Designing a minibinder against an HxlR-type helix-turn-helix protein

The target is an HTH hxlR-type domain-containing protein from Bacteroidota.

Target sequence: MYTRKIQEDPDCGIYLAMKVLGGKWKCCILDAISRGISRPSEIARYITEASTRVIEMQLAELLFYGMVEKCAEDVYPKRTEYKLTILGETLLPILSKIDQWGMEHAEVIKDRMSELQEDE

Starting binder: SRARARAKARAYAELAAELAGGDKELASLLMLVMYNAFLDELGLNDDDDEEEEEDNEYGVSKDEAFDIFWEAVKRVRSQ

Structure prediction before any mutation:
């Protein structure tokens, strides 16, 4: 195994995170899967505001980046289910930190974001 | 316009750095949070992402918005 590839782009951490986690429902999808909610329609229902189609599109992005994988087709009936990869599981503590920080500081963050949207 | 999108991207990236208060790990996490806020403002984070429309509020595609925000992140971090 060779790990020196991380030196190819000094900015790759944030850049890659933006590619992977950019999307309205990405964090919610990962959370749902971590709780055992594995089918696109069930994930959409769990989130309540997302359509199944959008969830499937964002799952495709997570699949492409290796955060999730499809379950084996030997299960009947054959419905598409997703599970976290080992790499995807490493995101869960990070997402939990972001969620906790955001909830603790929600009013300050919302006020500052409203200022940005109004200050044209 | 791209100029307005760039100005917004800088504002969001600067807010992330400000809220982080010098904590580099937190700044990185907040850049991700602010990227999603930026996409919401541009209307590129909606349920309808069937096409990359340049006639949204700022006339940029999602791919362009990504590049614009990433340049803002680099600029803020180089300060």
């Amino acid at each position: 195994m060779y790990t020196r590839k991380i030196q190819e782009d000094p900015d790759c951490g944030i850049y890659l995170a933006m590619k992977v986690l950019g999307g309205k429902w990405k964090c919610c999808i990962l959370d749902a899967i971590s709780r055992g909610i594995s089918r696109p329609s069930e994930i959409a229902r769990y989130i309540t505001e997302a359509s199944t189609r959008v969830i499937e599109m964002q799952l495709a992005e997570l699949l492409f980046y290796g955060m999730v994988e499809k379950c084996a087709e030997d299960v009947y009936p054959k419905r598409t289910e997703y599970k976290l990869t080992i790499l995807g599981e490493t995101l869960l503590p990070i997402l939990s930190k972001i969620d906790q920080w955001g909830m603790e500081h929600a009013e300050v963050i919302k006020d500052r974001m409203s200022e940005l949207q109004e200050d044209e | 316009s791209r100029a307005r999108a760039r100005a917004k991207a800088r504002a969001y990236a600067e807010l992330a750095a400000e809220l982080a208060g010098g904590d580099k790990e937190l700044a990185s996490l907040l850049m991700l949070v602010m990227y999603n806020a930026f996409l919401d403002e541009l209307g590129l984070n909606d349920d309808d992402d069937e096409e990359e429309e340049e006639d949204n509020e700022y006339g940029v595609s999602k791919d362009e918005a990504f590049d614009i925000f990433w340049e803002a992140v680099k600029r803020v971090r180089s300060q």

All structures and outcomes here are computed rather than measured, with each change judged by a model's prediction of the interface.

The first variant, with Asp47Tyr in the binder's loop, is a better predicted binder than the starting design and becomes the current lead. The aspartate only grazes the target's Trp25, Ser51 and Val54, whereas the tyrosine rests against the target's Met57, a sulfur-bearing side chain that suits aromatic rings. Nearby, the binder's Asn45 gains hydrogen bonds to the target's Gly23, Lys24 and Gln58, so some of the benefit may come from a better-seated loop.

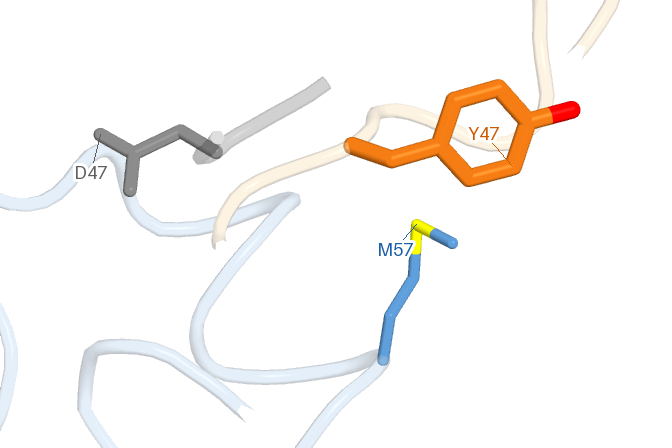
Asp47Tyr beside the target's Met57, with the old binder overlaid on the new pose, the old side chain gray, the new one orange and target residues blue. Dashes in these pictures mark polar contacts in a single prediction; the description keeps to bonds found in a majority of the models.

Ala11Val, in the binder's first helix, is expected to hurt. Both side chains touch the target's Leu116, so the added bulk finds no new partner, and the distant binder Asp49 loses its salt bridge to the target's Arg53. Valine's lower preference for helices may contribute.

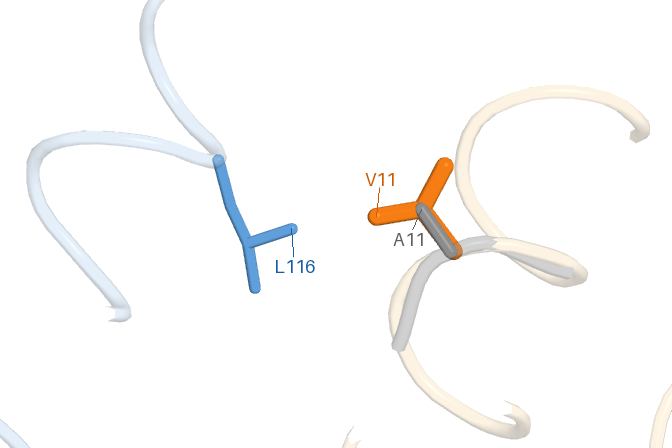
Ala11Val with the target's Leu116.

Combining Lys8Glu, Leu30Ile and Asn45Tyr is predicted to destabilize the complex. Glu8 loses the lysine's hydrogen bond to the backbone of the target's Leu116, while Ile30 stays against the target's Trp101. Tyr45 still touches the target's Lys24 but gives up the asparagine's hydrogen bonds. These polar losses are plausible causes, though their shares cannot be separated.

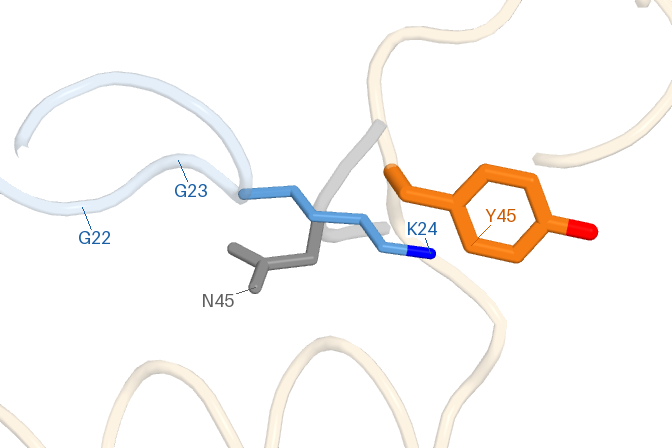
Asn45Tyr with the target's Gly22, Gly23 and Lys24.

With Leu19Phe, Leu32Val and Glu41His, the design is expected to be a much stronger binder, and all three mutations pass into the current lead. In the first helix, Leu19 touches only the target's Trp101, but the broader phenylalanine also reaches Val108, Ile109 and Arg112. In the second, Val32 keeps the target's Ala17 and Leu21 while releasing Met18, and His41, like the glutamate, hardly meets the target's Gln117. The binder's Val33 also gains the target's Ile98. Fuller hydrophobic packing is a likely explanation, but no single mutation can take the credit.

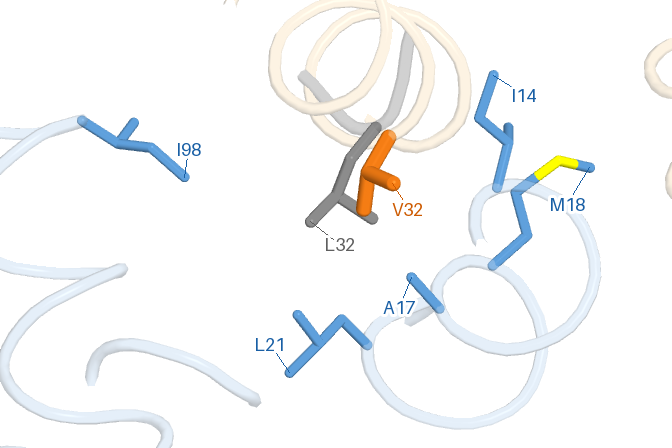
Leu32Val among the target's Ile14, Ala17, Met18, Leu21 and Ile98.

Asn36Gln, Phe66Leu and Asp67His together make a far poorer predicted binder. Gln36 retains the hydrogen bonds to the target's Leu21 and Gly23 backbone, Leu66 still meets the target's Tyr15, Met18 and Lys19, and position 67 has no stable partner either way. Elsewhere, the binder's Met31, Tyr35 and Asp40 lose contacts, suggesting that the longer amide or the missing ring shifts the fit.

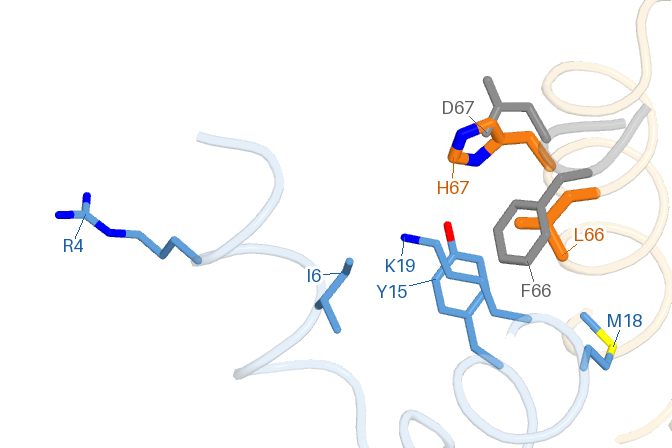
Phe66Leu and Asp67His near the target's Tyr15, Met18 and Lys19.

Phe69Trp, in the third helix, is expected to reduce affinity sharply. Either ring lies against the target's Met18, but with tryptophan the binder's Met31 leaves the target's Ile14 and its Asn45 loses hydrogen bonds. The larger ring may be nudging its neighbors out of place.

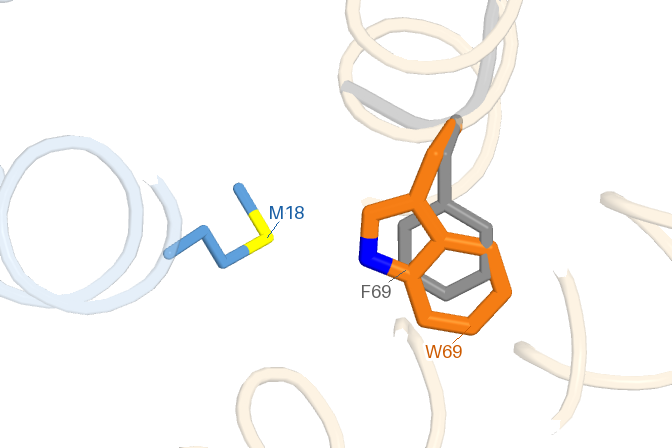
Phe69Trp against the target's Met18.

The variant carrying Asp40Val is expected to be a weaker binder. At the end of the second helix, the aspartate forms a salt bridge with the target's Lys24, which valine can touch but cannot pair with electrically. That probably matters, as may the accompanying loss of hydrogen bonds from the binder's Asn45.

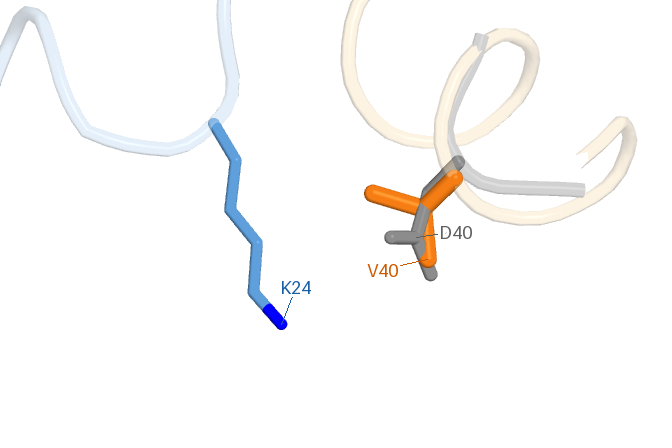
Asp40Val beside the target's Lys24.

Trp70Met is predicted to destabilize the complex greatly. From the third helix, tryptophan covers the target's Cys12, Ile14, Tyr15 and Met18, while methionine holds only the last two. A flexible chain seems a poor substitute for an aromatic ring here, even though the binder's Arg4 gains a salt bridge to the target's Glu120.

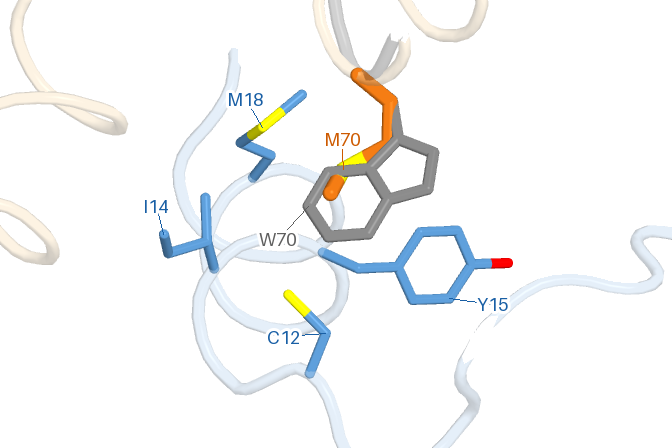
Trp70Met with the target's Cys12, Ile14, Tyr15 and Met18.

Glu18Met, Asp48Glu and Phe66Ile are jointly expected to hurt. The binder's positions 18 and 48 lose their salt bridges to the target's Arg112 and Arg53, respectively, although both stay in contact and Glu48 adds hydrogen bonds. Ile66 keeps the phenylalanine's partners. The cost may lie in the lost charge pairs or in again removing that ring.

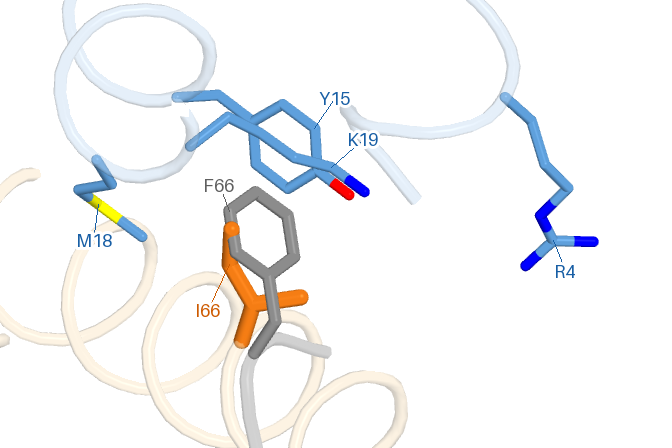
Phe66Ile near the target's Tyr15, Met18 and Lys19.

A variant with Leu15Glu, Asp49Tyr and Arg77Trp is a much poorer predicted binder. Glu15 forms a salt bridge with the target's Arg112, but the binder's Glu18 loses its own, and a charge now sits beside the target's nonpolar Leu116. Tyr49 forfeits the salt bridge to the target's Arg53, and Trp77 simply keeps the target's Ile14. Overall, the charges appear less well placed.

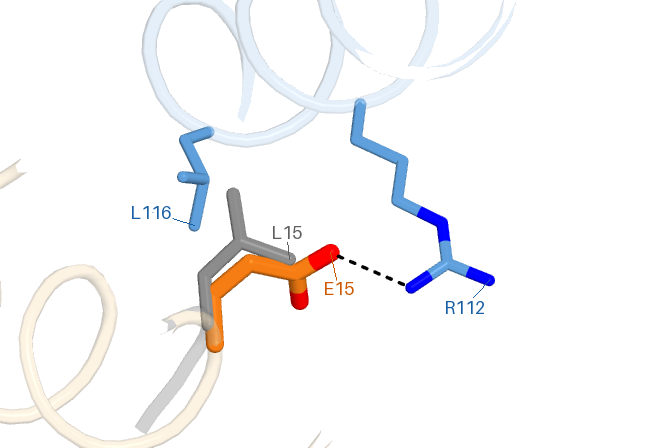
Leu15Glu with the target's Arg112 and Leu116.

Introducing Leu15Tyr, Asn45Glu and Glu50Tyr is expected to reduce affinity. Tyr15 has the same partners as leucine, but the binder's Phe19 loses the target's Val108 and Arg112, perhaps through crowding. Glu45, whose side chain cannot donate hydrogen bonds, preserves only part of the asparagine's network. Tyr50 touches the target's Arg53 without the former salt bridge.

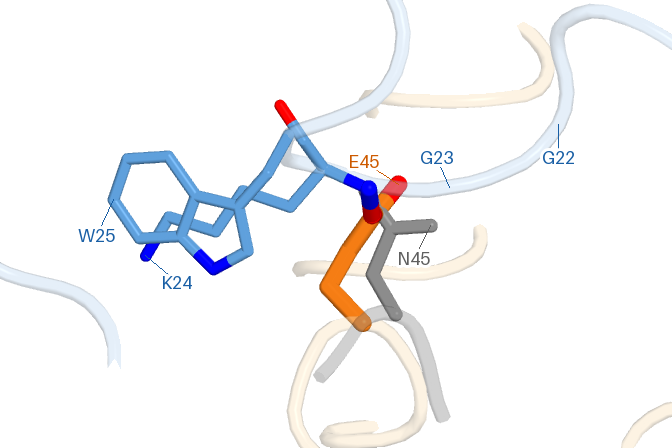
Asn45Glu beside the target's Gly22, Gly23, Lys24 and Trp25.

Phe19Tyr, Leu29Phe and Leu30Trp yield what is expected to be a far weaker binder. Tyr19 keeps only the target's Arg112, losing Trp101, Val108 and Ile109. Trp30 now reaches that Ile109 as well as Trp101, and Phe29 stays on the target's Ile98. The tryptophan may displace the ring at 19, or the new hydroxyl may be unwelcome in this hydrophobic patch.

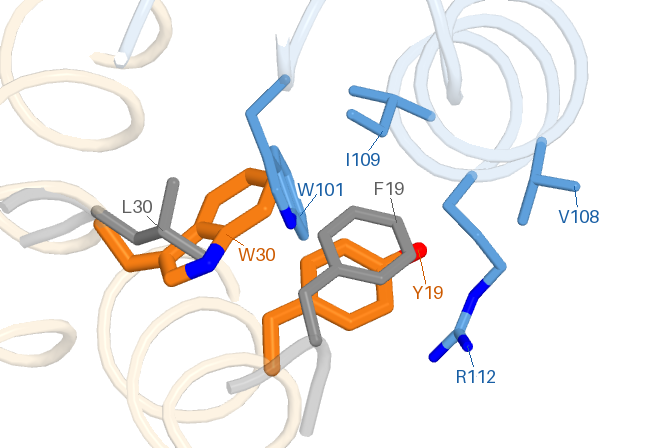
Phe19Tyr and Leu30Trp among the target's Trp101, Val108, Ile109 and Arg112.

Leu15Val, Lys24Arg and Trp70Tyr are together expected to enhance affinity, and this variant becomes the current lead. Val15 keeps the target's Leu116 but releases Arg112, and the binder's position 24 stays clear of the target. Tyr70, like methionine earlier, gives up the target's Cys12 and Ile14. However, it keeps a ring on the target's Tyr15 and Met18 and adds hydrogen bonds to Asp9 and the Asp11 backbone. That pairing of ring and hydroxyl may explain the gain, though it is not tested alone.

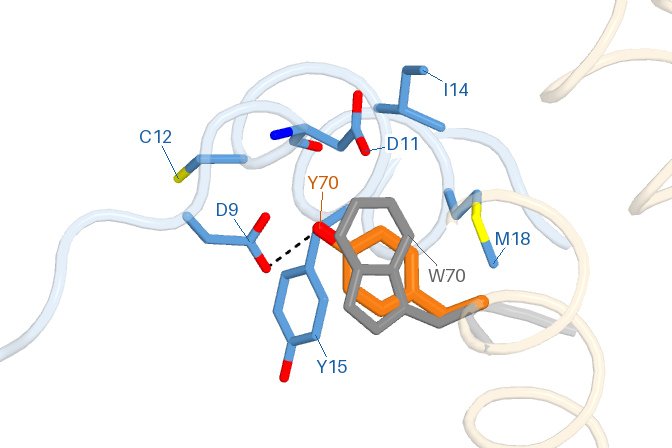
Trp70Tyr with the target's Asp9, Asp11, Cys12, Ile14, Tyr15 and Met18.

The combination of Lys8Arg, Met31Ser and Lys62Phe is a poorer predicted binder. Arg8 still hydrogen-bonds to the backbone of the target's tail, exchanging Glu118 for Asp119. The short Ser31 no longer reaches the target's Ile14, and Phe62 abandons a salt bridge with the target's Glu61. Either vacancy could account for the decline.

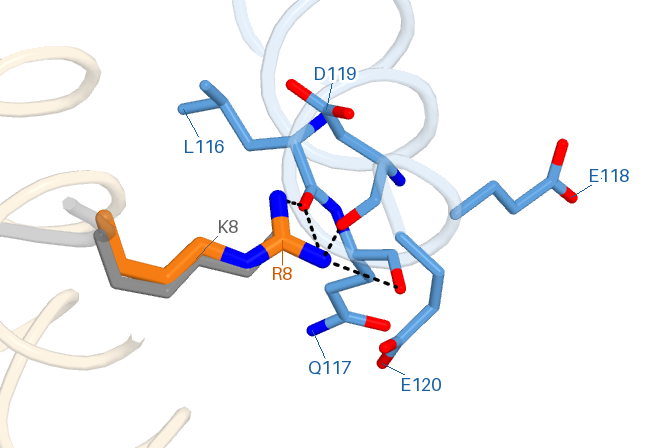
Lys8Arg along the target's tail, from Leu116 to Glu120.

Tyr12Arg, Val33Ile and Tyr70Met are expected to hurt severely. The complex cannot be modelled reliably, so the new contacts are unknown. In the current lead, Tyr12 rests on the target's Leu116, Val33 on its Ile98, and Tyr70 bonds to its Asp9 and Asp11. Methionine's earlier showing at 70 makes it a suspect, without clearing the others.

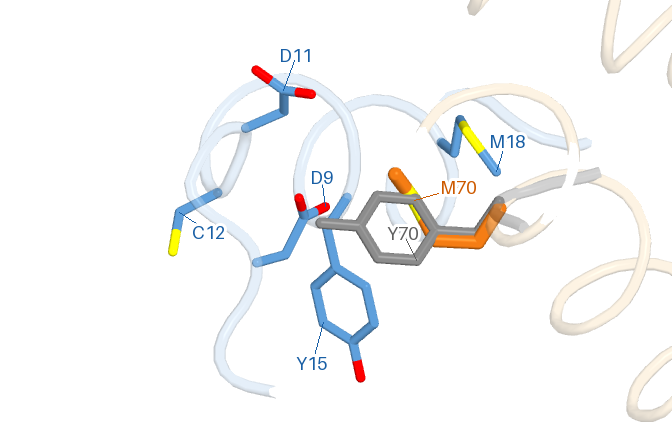
Tyr70Met with the target's Asp9, Asp11, Cys12, Tyr15 and Met18.

Lys62Arg leaves predicted affinity essentially unchanged, so the current lead keeps its lysine. Arginine preserves the salt bridge from the third helix to the target's Glu61 and adds a hydrogen bond to the target's Gly22 backbone, with no evident benefit. Either positive side chain seems to serve.

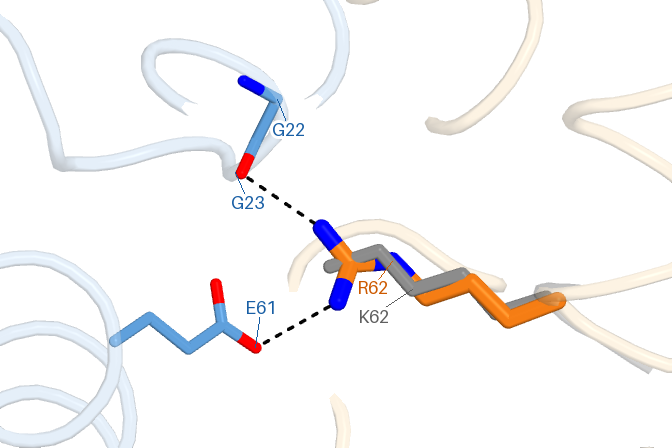
Lys62Arg near the target's Gly22, Gly23 and Glu61.

Lys8Thr, Met34Leu and Lys74Arg are predicted to destabilize the complex markedly. Thr8, probably too short, loses the hydrogen bonds to the target's Leu116 and Glu118 backbone. Leu34 retreats from the target's Met113, and Arg74 only brushes its Asp9 and Asp11. The binder's Val15 also leaves the target's Leu116, suggesting a looser hold on that end of the target.

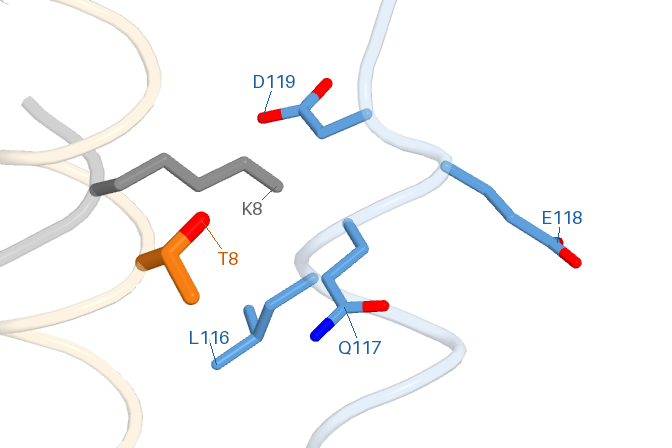
Lys8Thr with the target's Leu116, Gln117, Glu118 and Asp119.

With Lys8Arg, Val15Phe and Tyr35Leu, the design is expected to be a much weaker binder. Arg8 keeps the lysine's hydrogen bonds, and Leu35 holds the target's Met18 but loses Gly22. Phe15 reaches the target's Arg112, while the binder's Phe19 loses that residue and the target's Ile109. As with tyrosine, a ring at 15 may compete with Phe19, one helical turn away.

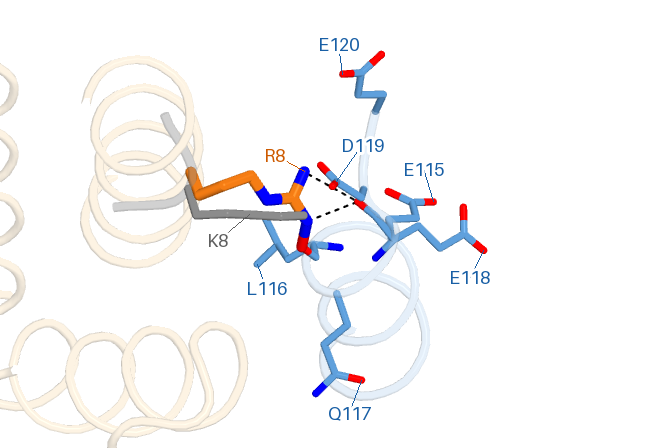
Lys8Arg along the target's tail, from Glu115 to Glu120.

The best design overall carries Leu15Val, Leu19Phe, Lys24Arg, Leu32Val, Glu41His, Asp47Tyr and Trp70Tyr. It is a far better predicted binder than the start, with a confidently modelled interface, although Tyr47 is no longer among its steady contacts.

Final binder: SRARARAKARAYAEVAAEFAGGDRELASLLMVVMYNAFLDHLGLNDYDDEEEEEDNEYGVSKDEAFDIFYEAVKRVRSQ

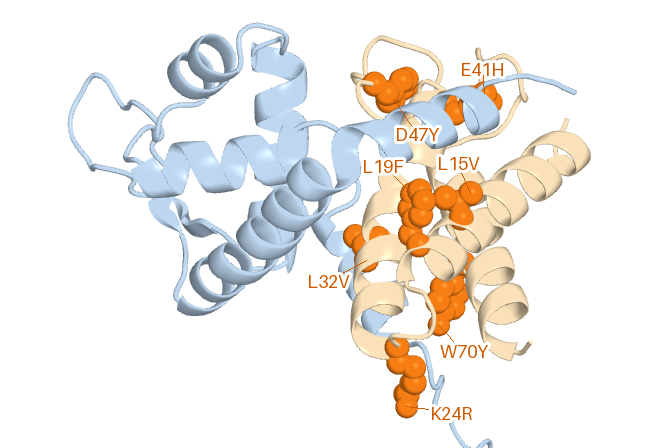
The final complex, with the target pale blue, the binder pale orange and side chains that differ from the start shown as orange spheres.

The predictions favor a binder that covers two largely hydrophobic surfaces. On the target's Trp101, Val108, Ile109, Arg112, Met113 and Leu116, they favor binder Phe19, supported by Leu30, Met34, Tyr12 and a modest aliphatic residue at 15. Around the target's Ile14, Tyr15, Ala17, Met18 and Leu21, they favor binder Met31, Val32, Tyr35, Phe66 and Phe69, with an aromatic residue at 70, where tyrosine can also hydrogen-bond to the target's Asp9 and Asp11.

Around these surfaces, the favored designs keep binder Asn36 and Asn45 bonded to the backbone of the target's Leu21 to Lys24 turn, and Lys8 reaching the target's tail. Acidic binder residues at 18, 40 and 48 to 50 complement the target's Arg112, Lys24 and Arg53, while a positive one at 62 meets its Glu61.

The clearest things to avoid, because each is tested alone, are valine at binder positions 11 or 40, tryptophan at 69 and methionine at 70. More tentatively, since the evidence comes from combined mutations, the predictions disfavor crowding Phe19, replacing Asn45 or Phe66, and trading salt bridges for nonpolar contact.